The site on this tail assembly protein poses an awkward chemical problem. Its helices and loops are crowded with carboxylates, with a few basic side chains and little nonpolar surface between them, so a binder has to compensate for the water it strips from each charge it covers. Our binder is an antibody Fv, numbered sequentially along each chain. All structures and binding effects here are computed estimates, with no experimental test behind them.

Target: MTKQTTVVRMVHIRQAKMCSSGAREFFARHELDWQDFLKNGIDAEALRKTGDAMALKVVKVAENGR

Starting Fv: VH: QVQLQESGPGLVKPSETLSLTCTVSGGSDSGSYGLRGWIRQPPGKGLEWIGSIRYDGSTFYNPSLKSRVTISVDTSKNQFSLKMNSMTAADTAVYYCARDPGLIWSSSTGTRSRYFAYWGQGTLVTVSS VL: QSALTQPPSVSGAPGQRVAISCTGSSAVNLGRQPVHWYQQLPRTAPKLLIYGISRRPSGVPDRFSGSQSGTSASLVITGLQPEDEADYFCQSGLNDSTPAVFGTGTKVTVL

In silico complex, binder last:
């Protein structure tokens, strides 16, 4: 069964009102590959699994457009 | 431009301890969050992961080598080190240091993974009396 | 302890296509872990070629591609060139405590 995925990209970070330096620090704190994110985005599930409130806001924006 | 350089002796006597150091340069301070690893390759043979260390000092070792291996980090010098006890001729190999840039997610497997984006040039260690 | 098995060698003429398989074992289940690929030119260190199954780092030509399905992964080189003559290694992991397990390696010969 193929899962439907939502890919979070830098545009969604900006739409959620997070600056790029804050996002980079978040990726560092969670040991996530920042350069891969910049190039390929990241699956919303990876961010959701961090449990971080700002990550959940970004996921909501990416999934709902808000 | 992260660069890695191995240093240490090229010759070790049987039963003695190998000590190698990897110096990291050209990296940003964001380089604190990948794993720092050691991989070896006997001449003409394949690659074997020895172990890795996180910036906080947590270590991960190949179970087959764990009893003889200690990896450490010195963040003040941008260095990490390998000690391997009780060296034998079977341990003759090129030793590489390497770093991963962090975890990636694979949607098709639903898992996280690490890969080695940066490698040193390697140093041959010969175990001989 | 060859947890990831590759053919020892493959060969092709310039311009041809070659494929390198990487097959998991009971210890390394490629249905649960993505594969990465490294190129090792003669007398040099390994270099990252493909990561996360199919992602190419900057500077790697698009004639290199990767795929993964079931318990197997594949690296494909199209338009084979003389400089592609090298050893190729797949890599995956078992879990967070053992993040790296390398394949047995494949020598590519350009005829």
């Amino acid at each position: 069964m193929t899962k439907q995925t939502t890919v979070v990209r830098m545009v969604h970070i900006r739409q959620a009102k997070m600056c790029s330096s804050g996002a980079r620090e978040f990726f560092a704190r969670h040991e996530l590959d920042w350069q891969d994110f910049l190039k390929n985005g990241i699956d919303a599930e990876a961010l959701r699994k961090t449990g971080d409130a700002m990550a959940l806001k970004v996921v909501k924006v990416a999934e709902n457009g808000r | 431009q992260v660069q890695l350089q191995e240093s240490g002796p090229g010759l070790v006597k049987p039963s003695e301890t190998l000590s190698l150091t990897c110096t990291v340069s050209g990296g940003s301070d964001s380089g604190s969050y990948g794993l720092r690893g050691w991989i070896r390759q006997p001449p003409g043979k394949g690659l074997e992961w020895i172990g890795s260390i996180r910036y906080d000092g947590s270590t991960f070792y190949n179970p087959s080598l764990k009893s003889r291996v200690t990896i450490s980090v010195d963040t003040s010098k941008n260095q990490f080190s390998l000690k391997m006890n009780s060296m034998t001729a079977a341990d003759t190999a090129v030793y590489y240091c390497a770093r991963d840039p962090g975890l990636i997610w694979s949607s098709s497997t639903g898992t996280r993974s690490r890969y080695f984006a940066y490698w040193g040039q390697g140093t041959l260690v010969t175990v001989s009396s | 302890q060859s947890a990831l098995t590759q053919p020892p060698s493959v060969s092709g003429a310039p311009g041809q296509r070659v494929a390198i398989s990487c097959t998991g074992s009971s210890a390394v289940n490629l249905g649960r872990q993505p594969v990465h690929w490294y190129q090792q030119l003669p007398r040099t260190a390994p270099k990252l070629l493909i990561y996360g199954i199919s992602r190419r780092p900057s500077g790697v030509p698009d004639r290199f591609s990767g795929s993964q399905s079931g318990t197997s992964a594949s690296l494909v080189i199209t338009g084979l060139q003389p400089e592609d003559e090298a050893d190729y290694f797949c890599q995956s992991g078992l879990n967070d405590s053992t993040p790296a397990v390398f394949g047995t390696g494949t020598k590519v010969t350009v005829l």

Residues marked heavy or light are the antibody's, and the rest are the target's. At the start, heavy CDR-H3 lies along the loop from Glu31 to Asp33 and reaches over to Ala46 and Lys49, while the light chain meets the helix bearing Asp36, Lys39 and Asn40.

The first round makes heavy D100S, at a CDR-H3 aspartate with no stable target contact. It ranks better and becomes the working design. The serine makes no stable contact either, and heavy Arg54 loses its salt bridge to Glu31, so contacts do not explain the gain. Shedding negative charge near an acidic target may help.

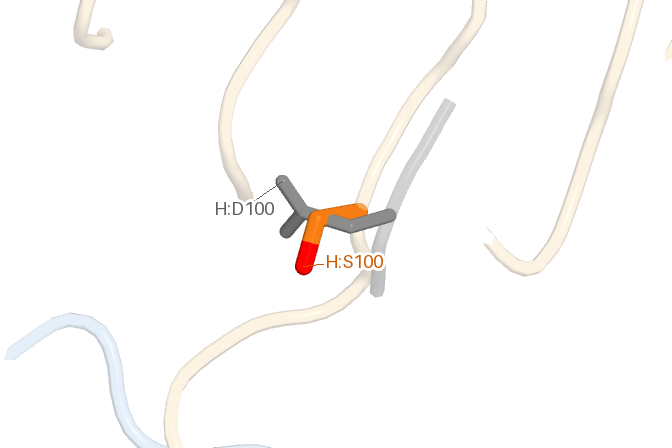
Heavy D100S, with the old side chain gray and the new one orange; target residues, blue in close-ups, are too distant to appear here. In every panel, a dashed line is a polar contact in that particular model; the text follows the consensus of the predictions, so the two can differ.

Heavy I104E replaces a CDR-H3 isoleucine resting against Asp33 and Asp36. Predicted affinity is far lower. The variant cannot be placed reliably on the target, but a carboxylate between two aspartates would plausibly be repelled.

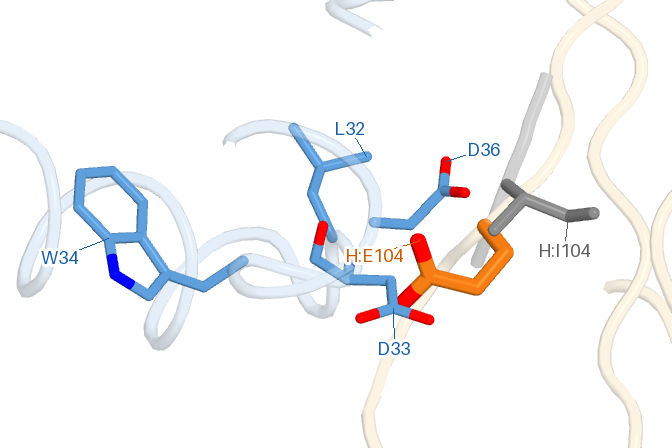
Heavy I104E, laid onto the earlier pose beside Leu32, Asp33, Trp34 and Asp36.

In CDR-H1, heavy Y33E removes a ring lying against Arg24 and Ala28. The ranking hardly moves, and the tyrosine stays. Glutamate finds no lasting partner, which suggests the ring's contacts contribute little.

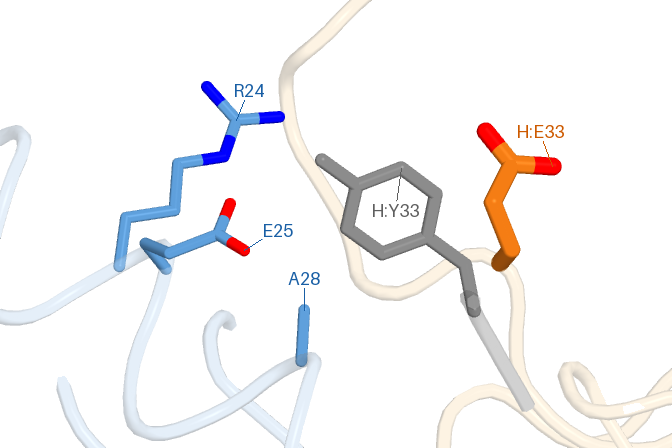
Heavy Y33E near Arg24, Glu25 and Ala28.

Light Y51W alters a framework tyrosine that leans on Asp36 and hydrogen-bonds to it. This is predicted to weaken binding greatly. No trustworthy pose emerges; the missing hydroxyl, the larger ring or both could be responsible.

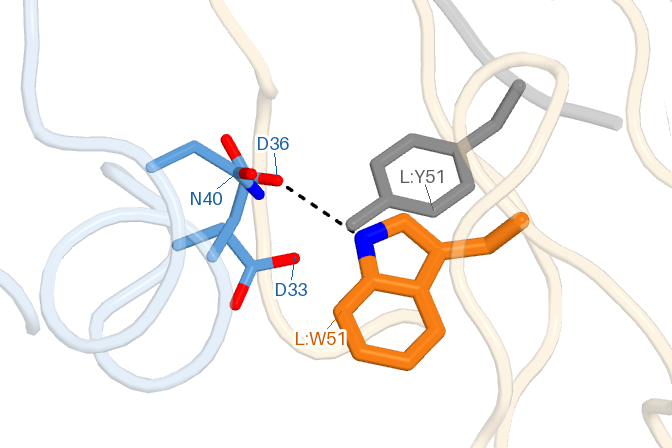
Light Y51W with Asp33, Asp36 and Asn40.

The next round tries heavy S32D, at a CDR-H1 serine that does not steadily engage the target. Predicted affinity is about the same, and the replacement is dropped. The aspartate is equally unengaged, probably too remote for its charge to matter.

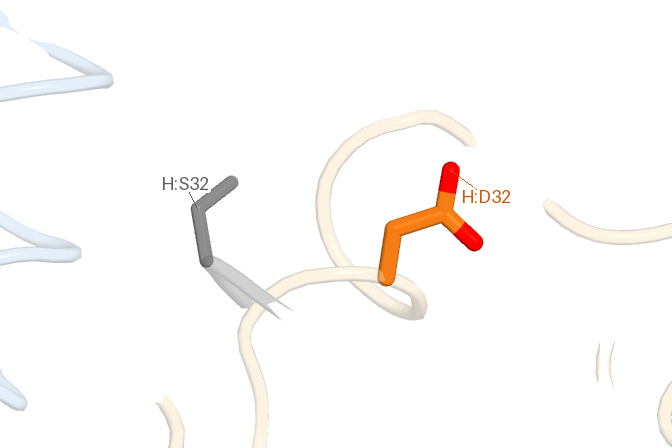
Heavy S32D, with the old binder laid onto the new pose and no target residue near enough to draw.

Heavy Y55Q changes a CDR-H2 tyrosine that sits against Glu31. The variant is superior by the score and is carried forward. Glutamine hydrogen-bonds to the backbone of Ala28, and a flexible amide likely suits this polar helix end better than a ring beside a carboxylate.

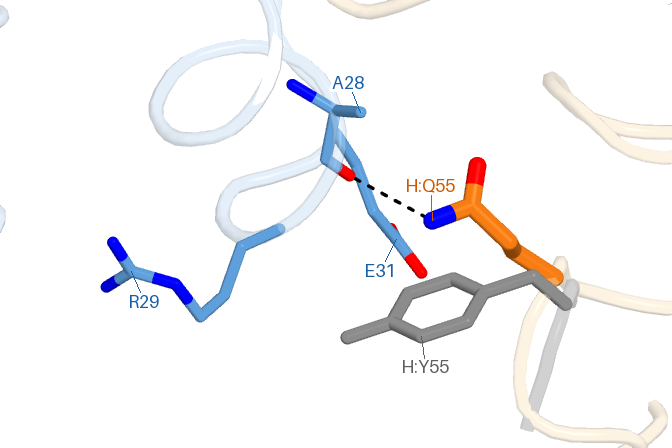
Heavy Y55Q with Ala28, Arg29 and Glu31.

Back in CDR-H3, heavy R112Y replaces an arginine that only grazes Leu32. It is predicted to boost binding and joins the working design. The tyrosine settles against Leu32, Ala46 and Lys49 and hydrogen-bonds to the Ala46 backbone. The gain probably comes from covering one of the site's few nonpolar patches while keeping the hydroxyl satisfied.

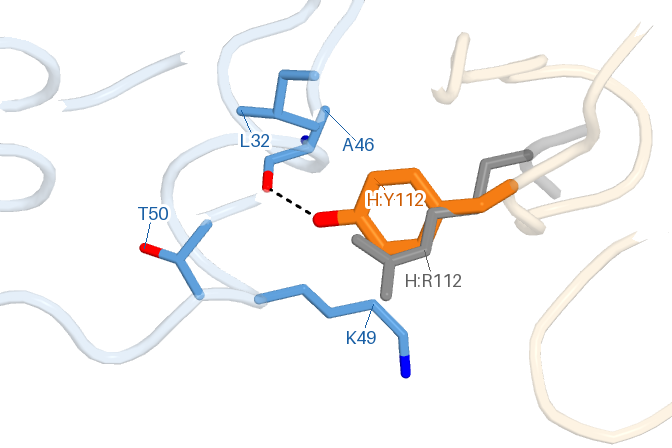
Heavy R112Y among Leu32, Ala46, Lys49 and Thr50.

Heavy Y33R revisits the CDR-H1 tyrosine, now touching Ala28. It ranks about level and is not kept. Arginine forms a salt bridge with Glu25, but such a pair may do little more than repay its desolvation cost.

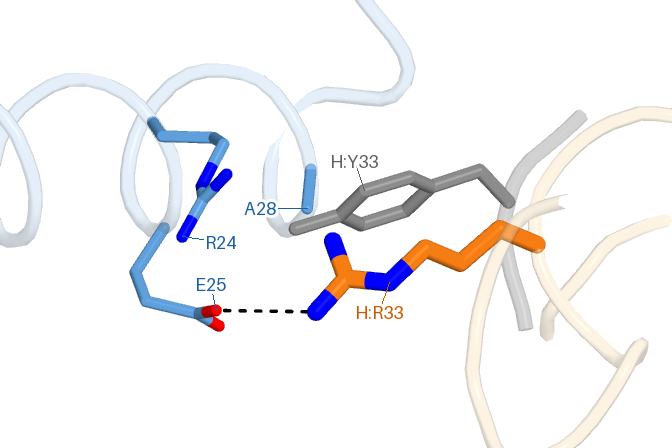
Heavy Y33R near Arg24, Glu25 and Ala28.

Heavy I104Y, heavy W105Y and light S58T then come together. The isoleucine contacts Asp33 and Asp36, the tryptophan spans Asp43, Glu45, Ala46 and Lys49, and the CDR-L2 serine brushes Lys39. The combination ranks far worse. Heavy Tyr104 scarcely reaches Asp36, whereas heavy Tyr105 and light Thr58 keep their predecessors' partners. The heavy Gly110 backbone gains a hydrogen bond to Lys49 and light Arg55 meets Asn40, but heavy Gln55 loses its bond to Ala28, and heavy Leu103 and heavy Tyr112 leave Leu32. Bulk at heavy 104 may displace the loop, though no replacement is isolated here.

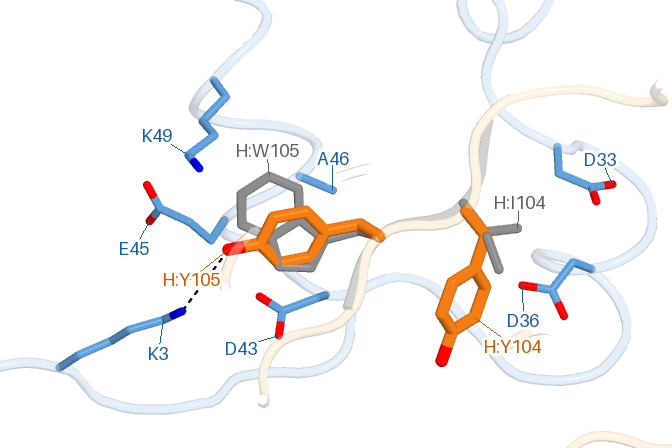
Heavy W105Y and I104Y with Asp33, Asp36, Asp43, Glu45, Ala46 and Lys49.

Heavy D29Y exchanges a CDR-H1 aspartate that just reaches Arg24. Predicted binding is essentially unchanged, so the aspartate remains. The ring does lie against Arg24, apparently too peripheral a contact to count.

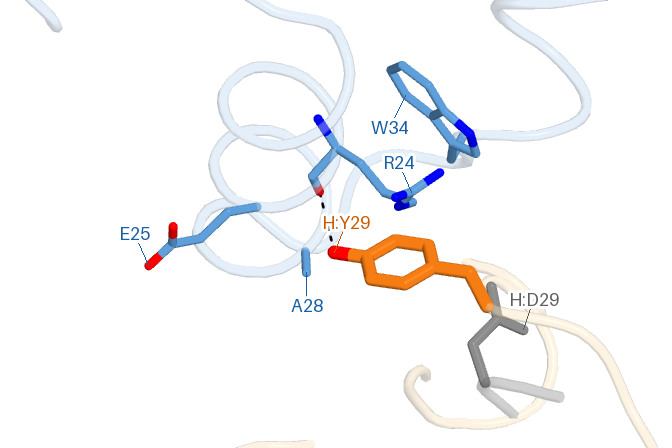
Heavy D29Y with Arg24, Glu25, Ala28 and Trp34.

Heavy W105N puts a small amide in place of the indole covering Asp43, Glu45, Ala46 and Lys49. Predicted affinity is much lower. Asparagine retains only Asp43, heavy Leu103 loses its packing against Glu31 and Leu32, and heavy Tyr112 also comes off Leu32. A broad ring here seems both to cover the helix and to brace the rest of CDR-H3.

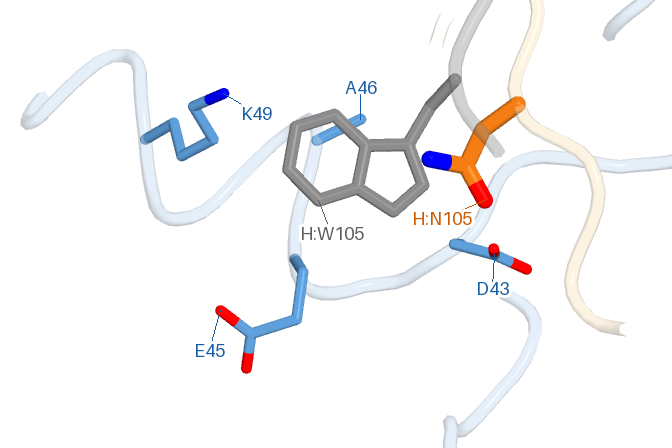
Heavy W105N with Asp43, Glu45, Ala46 and Lys49.

Another round combines heavy R54H, P101Y and L103R. The CDR-H2 arginine skims Glu31, the CDR-H3 proline rests on Asp33, and the leucine contacts Glu31 and Leu32 while pairing backbone to backbone with Glu31 and Asp33. The result is inferior by the score. Heavy His54 still skims Glu31, heavy Tyr101 touches Asp33 and Gln35, and light Arg55 closes onto Asp36. Heavy Arg103 keeps the backbone pairing and adds a hydrogen bond to the His30 backbone, but gives up Leu32. That nonpolar loss may outweigh the additions, although the three effects cannot be separated.

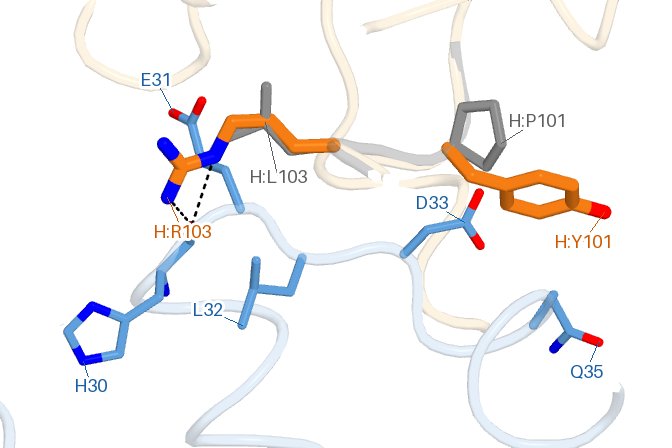
Heavy L103R and P101Y with His30, Glu31, Leu32, Asp33 and Gln35.

In CDR-L2, light R55W replaces the arginine salt-bridged to Asp36. It is predicted to diminish binding. Tryptophan lies against Asn40 instead, which presumably cannot make up for the lost charge pairing.

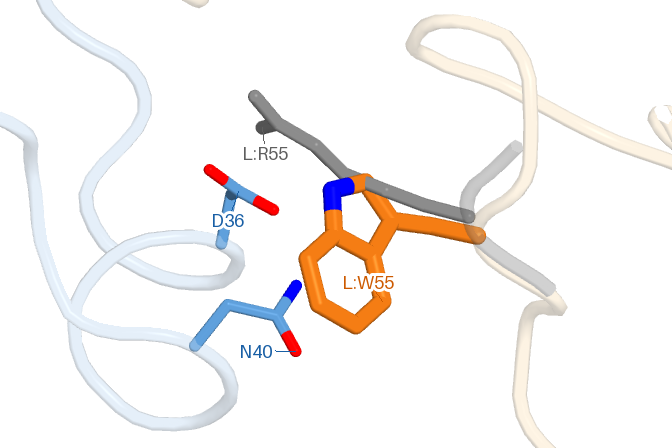
Light R55W beside Asp36 and Asn40.

Light Y51I returns to the framework tyrosine, which now hydrogen-bonds to both Asp36 and Asn40 while resting on the former. It ranks worse. Isoleucine holds no lasting contact, and the light Arg56 backbone loses its bond to Lys39. Taken with the tryptophan result, this suggests the position needs tyrosine's particular reach and hydroxyl.

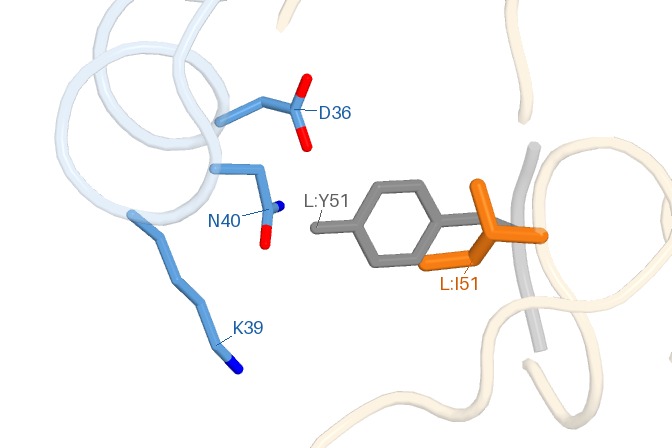
Light Y51I with Asp36, Lys39 and Asn40.

Heavy G102P changes a CDR-H3 glycine in glancing contact with Glu31, Leu32 and Asp33. The variant is far inferior by the score. Its pose is uncertain, but proline restricts the backbone and adds bulk, and either could disturb the main-chain pairing of neighbouring heavy Leu103.

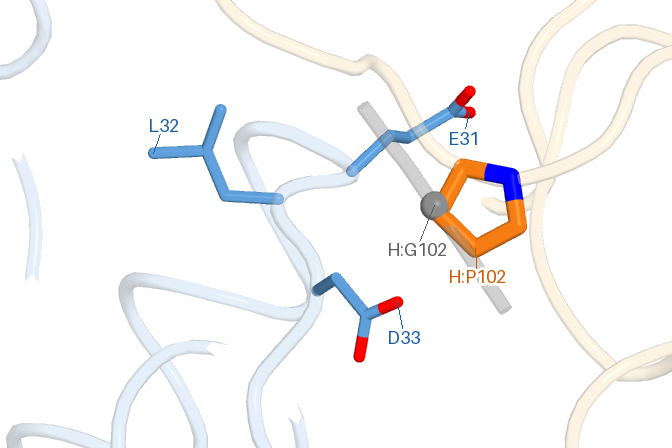
Heavy G102P beside Glu31, Leu32 and Asp33.

Heavy D29M again replaces the aspartate at the fringe of Arg24. The ranking is much the same, and the working design stands. Methionine has no persistent partner, so this position looks fairly indifferent to its side chain.

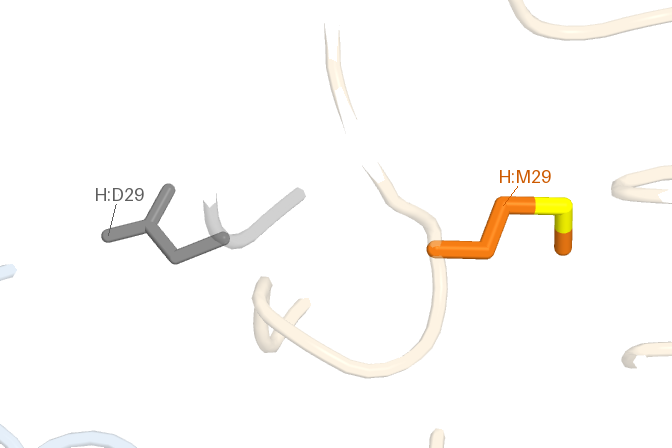
Heavy D29M, with the old binder laid onto the new pose and no target residue within drawing range.

Heavy I104V, heavy W105Y and light P34I arrive together. The isoleucine lies on Asp33 and Asp36, the tryptophan covers Asp43, Glu45, Ala46 and Lys49, and the CDR-L1 proline has no stable contact. The set is predicted to strengthen binding and is kept. Heavy Val104 holds both aspartates, heavy Tyr105 retains all but Lys49, and light Ile34 remains unengaged. Lys49 now hydrogen-bonds to the heavy Gly110 backbone, and light Arg55 settles against Asp36. Since heavy W105Y also appeared in the much poorer combination with heavy I104Y, size at heavy 104 plausibly separates the two. The light replacements differ too, however, so no single change earns the credit.

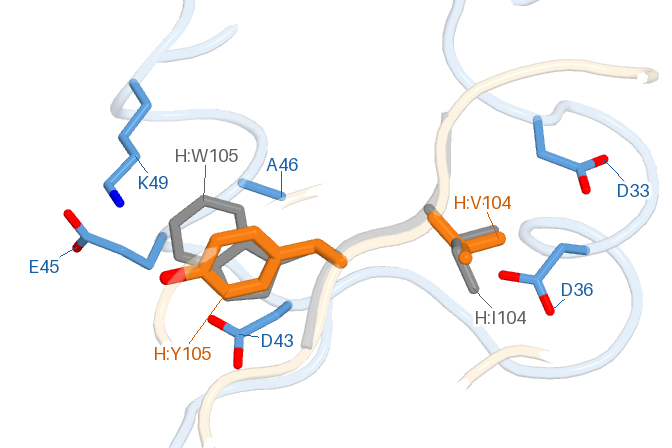
Heavy W105Y and I104V with Asp33, Asp36, Asp43, Glu45, Ala46 and Lys49.

This is the best design of the run, carrying heavy Y55Q, D100S, I104V, W105Y and R112Y with light P34I. It ranks far better than the start, and its interface is modelled with confidence.

Final Fv: VH: QVQLQESGPGLVKPSETLSLTCTVSGGSDSGSYGLRGWIRQPPGKGLEWIGSIRQDGSTFYNPSLKSRVTISVDTSKNQFSLKMNSMTAADTAVYYCARSPGLVYSSSTGTYSRYFAYWGQGTLVTVSS VL: QSALTQPPSVSGAPGQRVAISCTGSSAVNLGRQIVHWYQQLPRTAPKLLIYGISRRPSGVPDRFSGSQSGTSASLVITGLQPEDEADYFCQSGLNDSTPAVFGTGTKVTVL

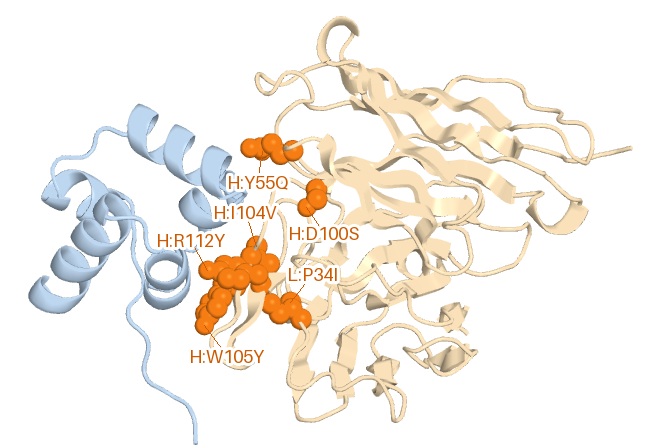
The final complex, with the target pale blue, the binder pale orange and side chains that differ from the start as orange spheres.

The predictions favor a CDR-H3 that pairs its backbone with Glu31 and Asp33 and covers the scarce nonpolar surface at Leu32 and Ala46. That points to glycine at heavy 102, probably leucine at heavy 103, a compact branched side chain at heavy 104, an aromatic ring at heavy 105 and tyrosine at heavy 112. Around this core they favor matched polar partners: heavy Gln55 for the Ala28 backbone, light Tyr51 for Asp36 and Asn40, and light Arg55 for Asp36. Heavy Arg114 and heavy Tyr115 serve Glu31 and Asp33, though neither was varied. The CDR-H1 replacements tried make little difference. The changes to avoid, by these predictions, are acids at heavy 100 or 104, proline at heavy 102, a small polar residue at heavy 105, and hydrophobic substitutes for the light chain's partners of Asp36.